# Side-chain requirements of a minibinder against a putative restriction endonuclease domain

The target is a putative restriction endonuclease domain-containing protein from Planctomycetota, and the sequence used here may represent a single domain of it.

Target sequence: MILQRVAIAGALVARRDRRASEKRPTARRNRIGPRDRGRRMPLAVFARAEAAPGFMYELDKGVIVVVDVPGMPHSRIIRYLRAELEFYARSHPGRINHVAGSLDAVVRMPALQSERHPDITVYLTPPPRQNEQPWDEWVVDIAIEVVSKESRRRDYEIKPAEYLAAGVREYWIIDPLTRSATIHRRIGDQWSIRRLGPRGSLQSRLLPGFHVKLPALLSAGEA

The starting design is a minibinder of 63 residues: MKEEILEEALKLFPWFKNLEDVLEFFLKKTGKKDAEHLTIEDMREIFRLASQFDSEQDYEERR

In silico complex, binder last:
Amino acid sequence: MILQRVAIAGALVARRDRRASEKRPTARRNRIGPRDRGRRMPLAVFARAEAAPGFMYELDKGVIVVVDVPGMPHSRIIRYLRAELEFYARSHPGRINHVAGSLDAVVRMPALQSERHPDITVYLTPPPRQNEQPWDEWVVDIAIEVVSKESRRRDYEIKPAEYLAAGVREYWIIDPLTRSATIHRRIGDQWSIRRLGPRGSLQSRLLPGFHVKLPALLSAGEA
Amino acid sequence: MKEEILEEALKLFPWFKNLEDVLEFFLKKTGKKDAEHLTIEDMREIFRLASQFDSEQDYEERR
Repeated sequence: MILQRVAIAGALVARRDRRASEKRPTARRNRIGPRDRGRRMPLAVFARAEAAPGFMYELDKGVIVVVDVPGMPHSRIIRYLRAELEFYARSHPGRINHVAGSLDAVVRMPALQSERHPDITVYLTPPPRQNEQPWDEWVVDIAIEVVSKESRRRDYEIKPAEYLAAGVREYWIIDPLTRSATIHRRIGDQWSIRRLGPRGSLQSRLLPGFHVKLPALLSAGEA
Repeated sequence: MKEEILEEALKLFPWFKNLEDVLEFFLKKTGKKDAEHLTIEDMREIFRLASQFDSEQDYEERR
């Protein structure tokens, strides 16, 4: 078994694996598995449910979405970009507080009854409170999604409005299927959107000096 | 700064056993004789290379 110091999948259980106490039966224990795809569940119940291993789970306006474990091309792109972000963090002290993966961070939106686990999240500042699980109050500064065939509609058509409502400041879509990237930058209550073709460079106004060439990033997925 | 980068590589990439292994990999891939000759851009390039192994077995075969 491969021990990964950066957990992408398979080494960590989704945040849904905490269980409620059985001595207090008023806290009903829900289990979520791949057969629950399309089942309706309130966010408060979903957030406390125990998740079956081997899959990731999200809530899309109260409906359970089963997210398959990423394939190797998808995982390679995430690792490459994660490495560039962590390198940037060490070479620019104080610019990034934390970088997290989909098994750690959560974007929870009670008004929408949605919960997302972006492939990569970047936090520029410390969490508002020192918690063992700080995610609920810790607004993501940058959310990053790497597109798969199964996630394409959600990444392009649903998540932009969700992340905007959640206070996310930049939302990046990396699309190996079209060899492009889309950078959403918050301006007030709207996204300013920049599309990058296959020769573009990923840059961020939140991360001065950060740049990653899109061809190199996409080629990492093609190993 | 260089020490922190080497420590981050050890933390981030499970194929490295210890800091000596990290440094040996960096020096081998850059052709540099010691850590004093590693530039920040060298180290960034090695981060990219280290991120491209799929497993510890893959690392052992291709390092």

The site lies mainly on a helical stretch of the target from Met72 to Ser91, with Pro93 and His211 contributed by loops. Ala83 and Phe87 offer a nonpolar surface amid the charges of Arg76, Arg79, Glu84, Glu86 and Arg90. All structures and outcomes described here are computed predictions, not measurements. Each variant carries one substitution in the binder and is compared with the parent sequence, meaning the best design up to that point.

## 1. Asp54 to Trp

Asp54, in a binder loop, packs against target Met72 and forms salt bridges with target Arg76 and Arg79. With tryptophan in its place, predicted affinity is far lower. The model finds no reliable placement for the binder, probably because a bulky, neutral ring cannot replace a carboxylate beside these arginines.

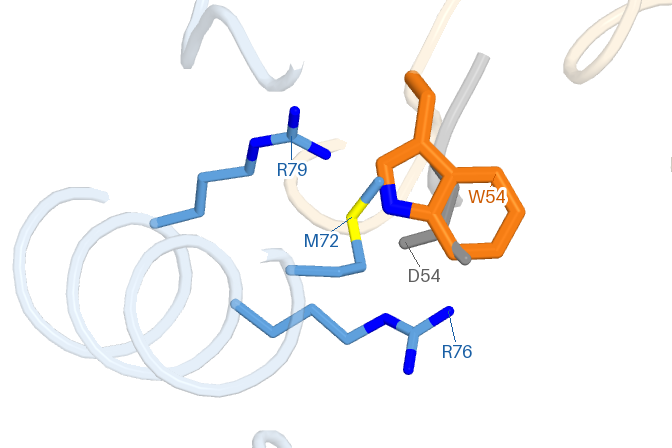
Asp54 to Trp beside target Met72, Arg76 and Arg79, with the old side chain in gray, the new one in orange and target residues in blue. Here and below, any dashes link polar atoms that lie close in one sampled model; a bond that most other predictions lack is treated as absent in the text.

## 2. Leu12 to Val

In helix 1 of the binder, Leu12 rests against target Ala83 and Glu86. The valine variant is much less likely to bind, by the model. Val12 still meets Glu86 but no longer packs against Ala83. Its shorter reach is a plausible cause, and branching at the beta carbon also suits a helix less well.

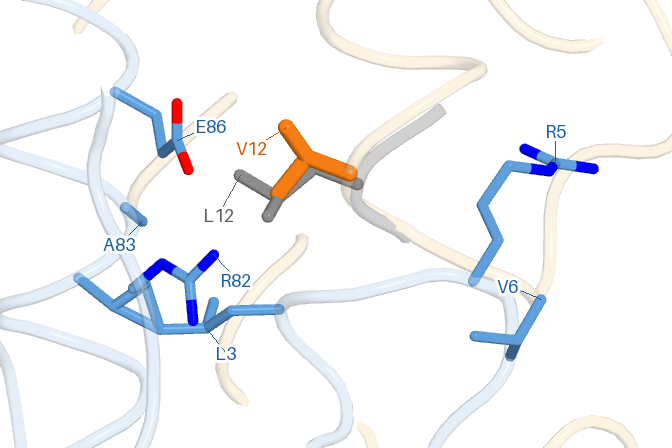
Leu12 to Val, with target residues including Arg82, Ala83 and Glu86.

## 3. Gln52 to Val

Gln52, in binder helix 3, only grazes target Arg79 and Tyr80. Predicted affinity falls sharply when it becomes valine. The new side chain contacts target Ala220 instead. These contacts hardly explain so large a loss, although valine may disturb the end of the helix.

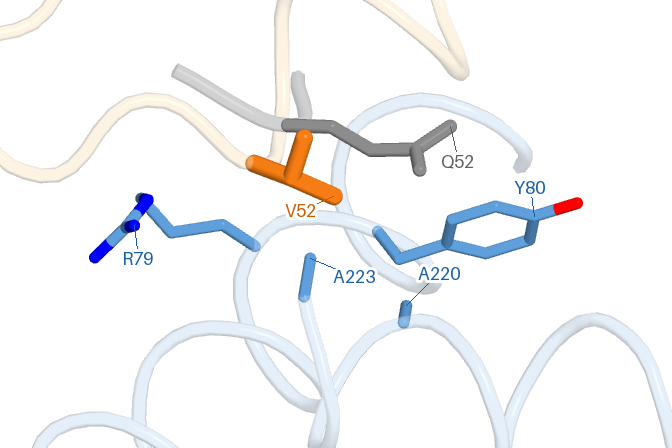
Gln52 to Val, with target Arg79, Tyr80, Ala220 and Ala223.

## 4. Phe16 to Ala

The binder loop residue Phe16 forms a hydrogen bond to target Arg5 through its backbone. By the model, alanine here makes binding far less likely, and no dependable complex emerges. Since alanine retains the same backbone groups, the ring may be needed to support the binder's own fold.

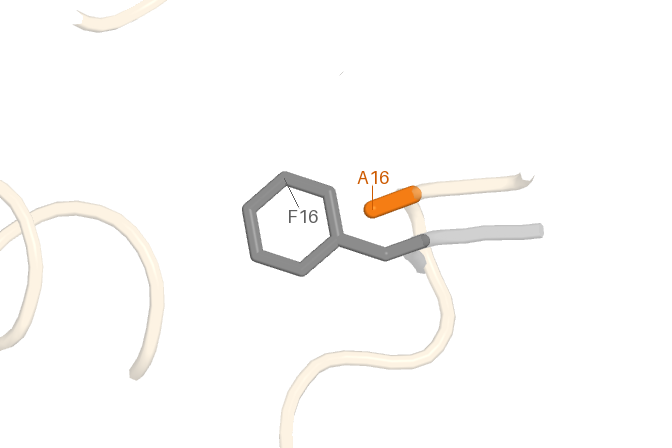
Phe16 to Ala, with no target residue near enough to be drawn.

## 5. Phe53 to Ser

Phe53 lies in the loop after binder helix 3, where its backbone hydrogen-bonds to target Arg79. Serine gives a much lower predicted affinity and leaves the binder's position uncertain. One interpretation is that the large aromatic side chain steadies this loop, and with it the neighbouring Asp54, in a way a small polar residue cannot.

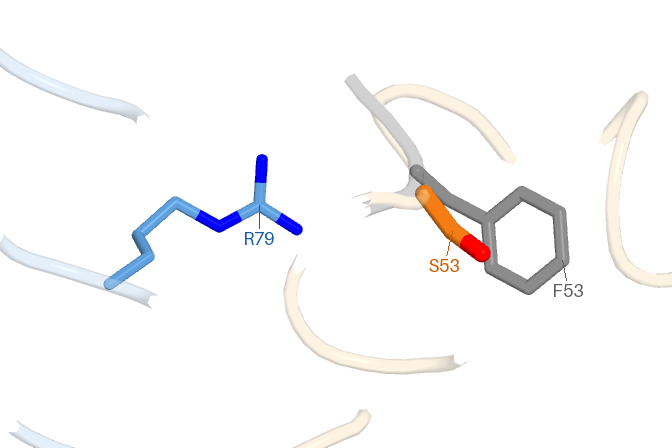
Phe53 to Ser, with target Arg79.

## 6. Ile40 to Thr

Ile40, in binder helix 3, lies against target Phe87. Predicted affinity is lower with threonine. The contact with Phe87 persists, so the cost may come from chemistry: threonine offers less nonpolar surface and brings a hydroxyl group into a hydrophobic setting.

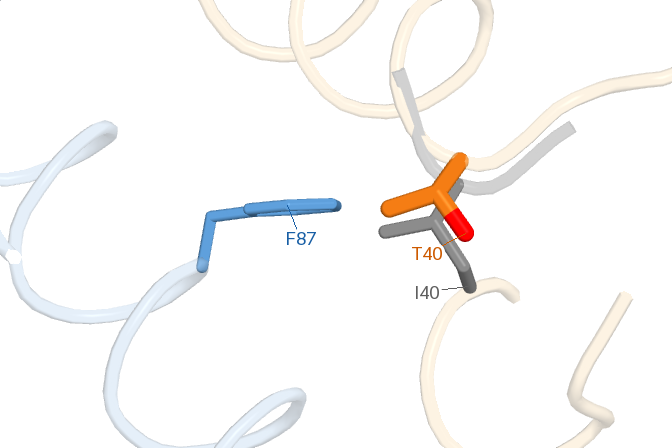
Ile40 to Thr, with target Phe87.

## 7. Pro14 to Val

Pro14 sits in the loop following binder helix 1 and makes only glancing contact with target Arg5. The model rates the valine variant far less likely to bind and cannot place it with confidence. Proline restricts backbone rotation, so its value may lie in shaping the loop.

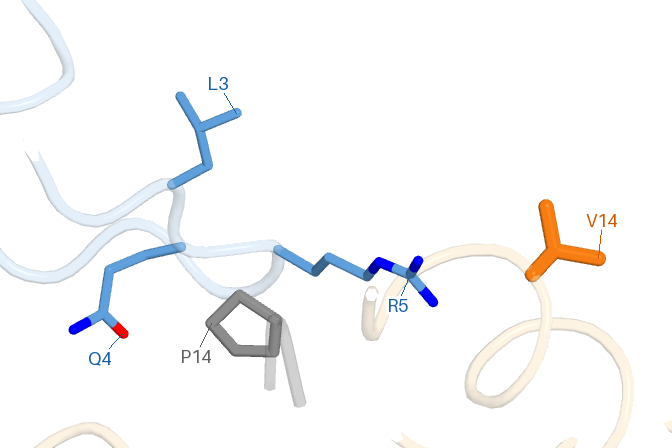
Pro14 to Val, laid onto the pose of the parent sequence, with target Leu3, Gln4 and Arg5.

## 8. Asp54 to Glu

This substitution keeps the charge of binder Asp54, which pairs with target Arg76 and Arg79 and touches Met72, while adding a methylene group. Predicted affinity is much lower. Glu54 preserves those contacts and also packs against Arg76, but the backbone hydrogen bond from binder Phe53 to target Arg79 disappears. The longer side chain may displace the loop, which suggests that length matters here as well as charge.

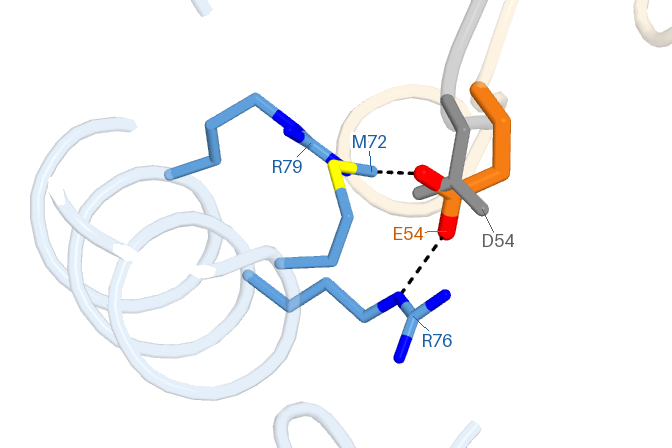
Asp54 to Glu, with target Met72, Arg76 and Arg79.

## 9. Ile5 to Val

From binder helix 1, Ile5 packs against target Phe87. Shortening it to valine makes the design far less likely to bind, by the model. Val5 still reaches Phe87, so no lost partner accounts for the result, though removing a methyl group could loosen the fit around the ring.

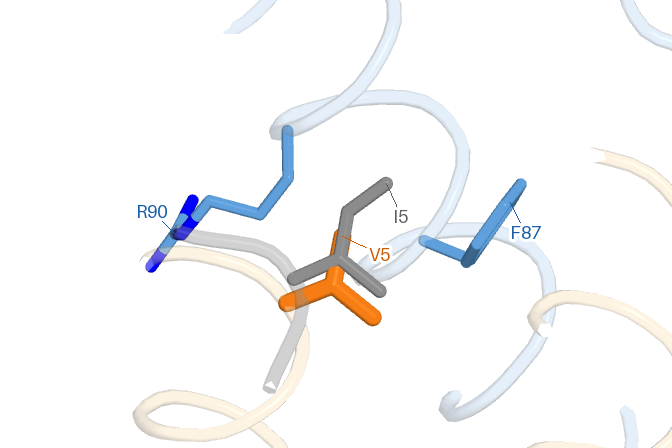
Ile5 to Val, with target Phe87 and Arg90.

## 10. Leu10 to Arg

Leu10, also in binder helix 1, hydrogen-bonds through its backbone to target Arg5. The arginine variant has lower predicted affinity. Arg10 makes no consistent contact with the target. Repulsion from target Arg5 is one possible reason, and the loss of leucine's packing within the binder is another.

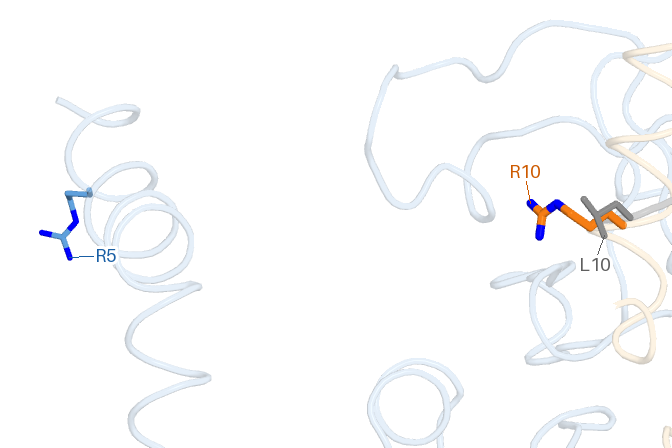
Leu10 to Arg, with target Arg5.

## 11. Glu8 to Leu

Glu8 in binder helix 1 lies against target Glu86 and Arg90, close to the like charge of the former and salt-bridged to the latter. With leucine, the model finds binding less likely. Leu8 keeps the packing but cannot form the salt bridge. Elsewhere, binder Leu12 loses its contact with target Ala83, and binder Arg44 loses a hydrogen bond to target His211. These losses appear to outweigh any relief of repulsion.

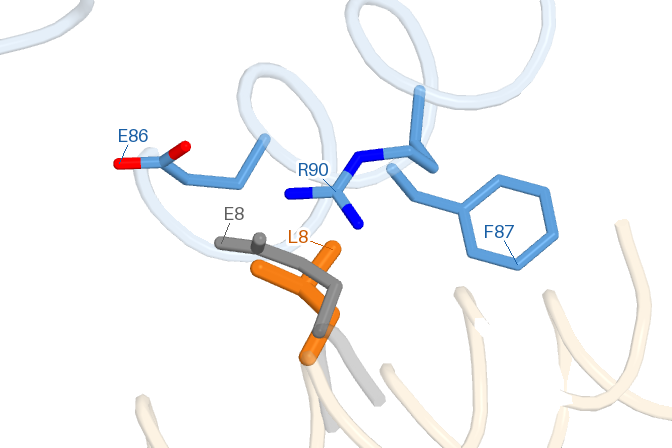
Glu8 to Leu, with target Glu86, Phe87 and Arg90.

## 12. Phe47 to Ile

Phe47 extends from binder helix 3 onto target Ala83 and Phe87. Isoleucine lowers predicted affinity greatly, and the variant has no well-defined bound arrangement. Hydrophobic character alone seems insufficient, perhaps because a broad, flat ring covers this patch better than a smaller branched chain.

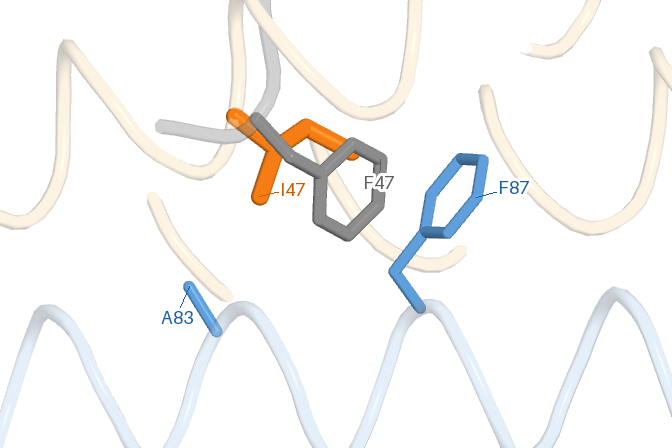
Phe47 to Ile, laid onto the pose of the parent sequence, with target Ala83 and Phe87.

## 13. Pro14 to Asn

Binder Pro14, the loop residue that brushes target Arg5, is here exchanged for polar asparagine. Binding is far less likely by the model, which again settles on no trustworthy complex. The similar results with a polar and a nonpolar replacement support the inference that proline's backbone constraint is what matters.

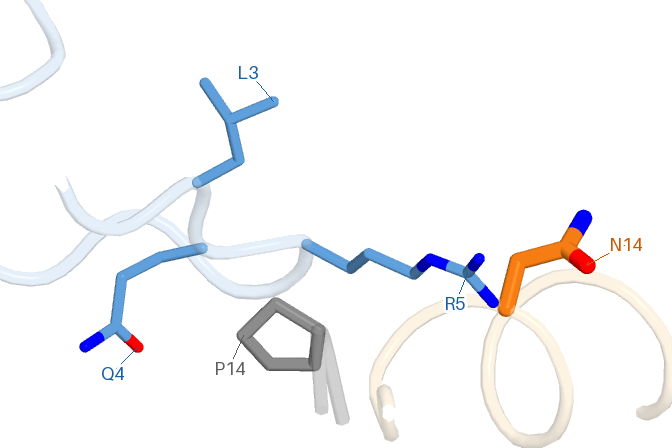
Pro14 to Asn, laid onto the pose of the parent sequence, with target Leu3, Gln4 and Arg5.

## 14. Ile40 to Tyr

An aromatic side chain replaces binder Ile40, a helix 3 partner of target Phe87. The result is a far lower predicted affinity. Tyr40 scarcely meets Phe87, and binder Met1 no longer packs against target Ser91. Tyrosine may be too large for the space and, like threonine, it introduces a hydroxyl group.

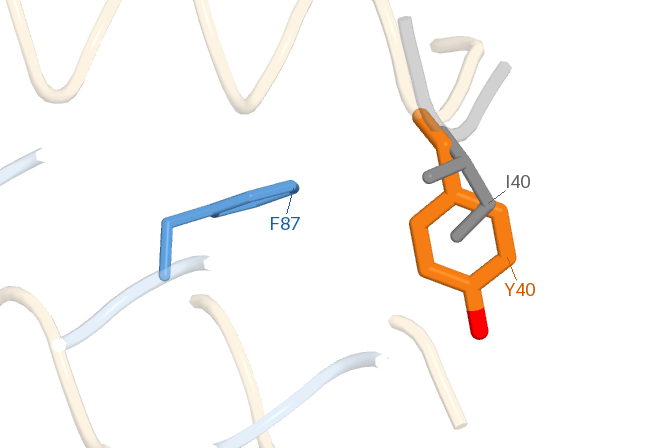
Ile40 to Tyr, with target Phe87.

## 15. Trp15 to Phe

The parent sequence is still the starting design, in which the loop residue Trp15 lightly touches target Arg79. With phenylalanine, predicted affinity is higher, and this variant becomes the parent sequence. Phe15 has no persistent target contact, and binder Phe13 stops packing against target Ala83, so the contacts do not explain the gain. The smaller ring may fit better within the binder's loop.

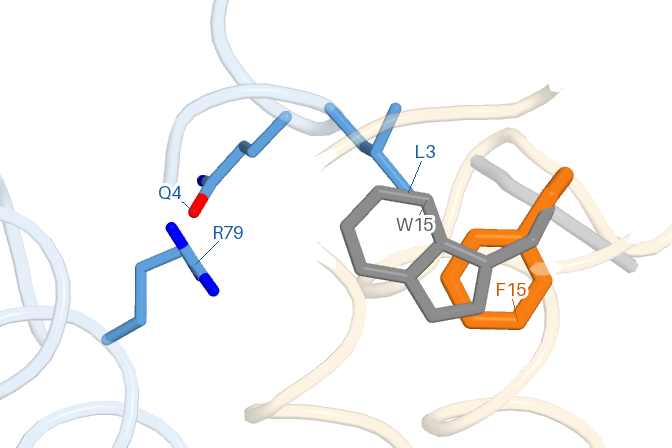
Trp15 to Phe, with target Leu3, Gln4 and Arg79.

## 16. Ile40 to Leu

In the parent sequence carrying Phe15, binder Ile40 still lies against target Phe87. Exchanging it for its isomer leucine makes the design more likely to bind, by the model, and the substitution is kept. Leu40 only skims Phe87, while packing is lost between binder Pro14 and target Leu3 and between binder Gln52 and target Tyr80. The contacts therefore offer no explanation. Taken with threonine and tyrosine, the result suggests a preference for a medium-sized aliphatic residue, with leucine perhaps suiting helix 3 better than beta-branched isoleucine.

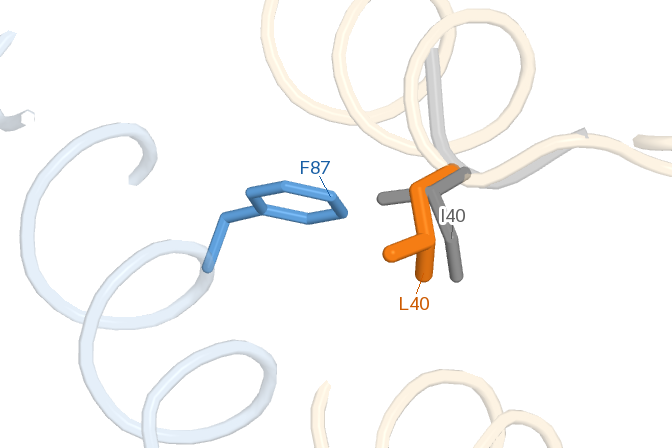
Ile40 to Leu, with target Phe87.

## The resulting design and what the predictions favor

The best design combines Trp15 to Phe with Ile40 to Leu, and its predicted affinity is far higher than that of the starting design. Its interface is modelled with confidence.

Final sequence: MKEEILEEALKLFPFFKNLEDVLEFFLKKTGKKDAEHLTLEDMREIFRLASQFDSEQDYEERR

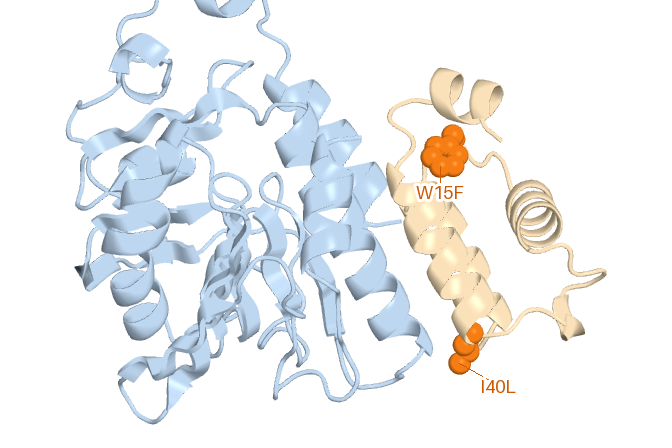
The whole final complex, with the target in pale blue, the binder in pale orange and the substituted side chains, Phe15 and Leu40, as orange spheres.

The predictions favor a binder that covers target Ala83 and Phe87 with closely fitting nonpolar side chains, supplied here by Ile5, Leu12, Met43 and Phe47. Smaller replacements at binder positions 5, 12 and 47 all carry large predicted costs, even though they remain hydrophobic. At position 40, leucine is preferred to isoleucine, and both threonine and tyrosine are disfavored.

Around this patch, the modelled interface relies on complementary charges. Binder Glu8 pairs with target Arg90, binder Arg44 and Arg48 with target Glu84, and binder Asp54 with target Arg76 and Arg79. Hydrogen bonds also join binder Arg44 to target His211, and the backbones of binder Ser51 and Phe53 to target Arg79. The roles of Met43, Arg44, Arg48 and Ser51 rest on the predicted structure alone, since no variant alters them.

Binder side chains with little direct contact matter too, probably by maintaining its shape: the predictions favor Leu10, Pro14, Phe15, Phe16, Gln52 and Phe53 over the alternatives examined. They argue against trimming the nonpolar contacts, removing the loop proline or aromatic rings, giving up the charge at position 8, or replacing the short aspartate at position 54, even with glutamate.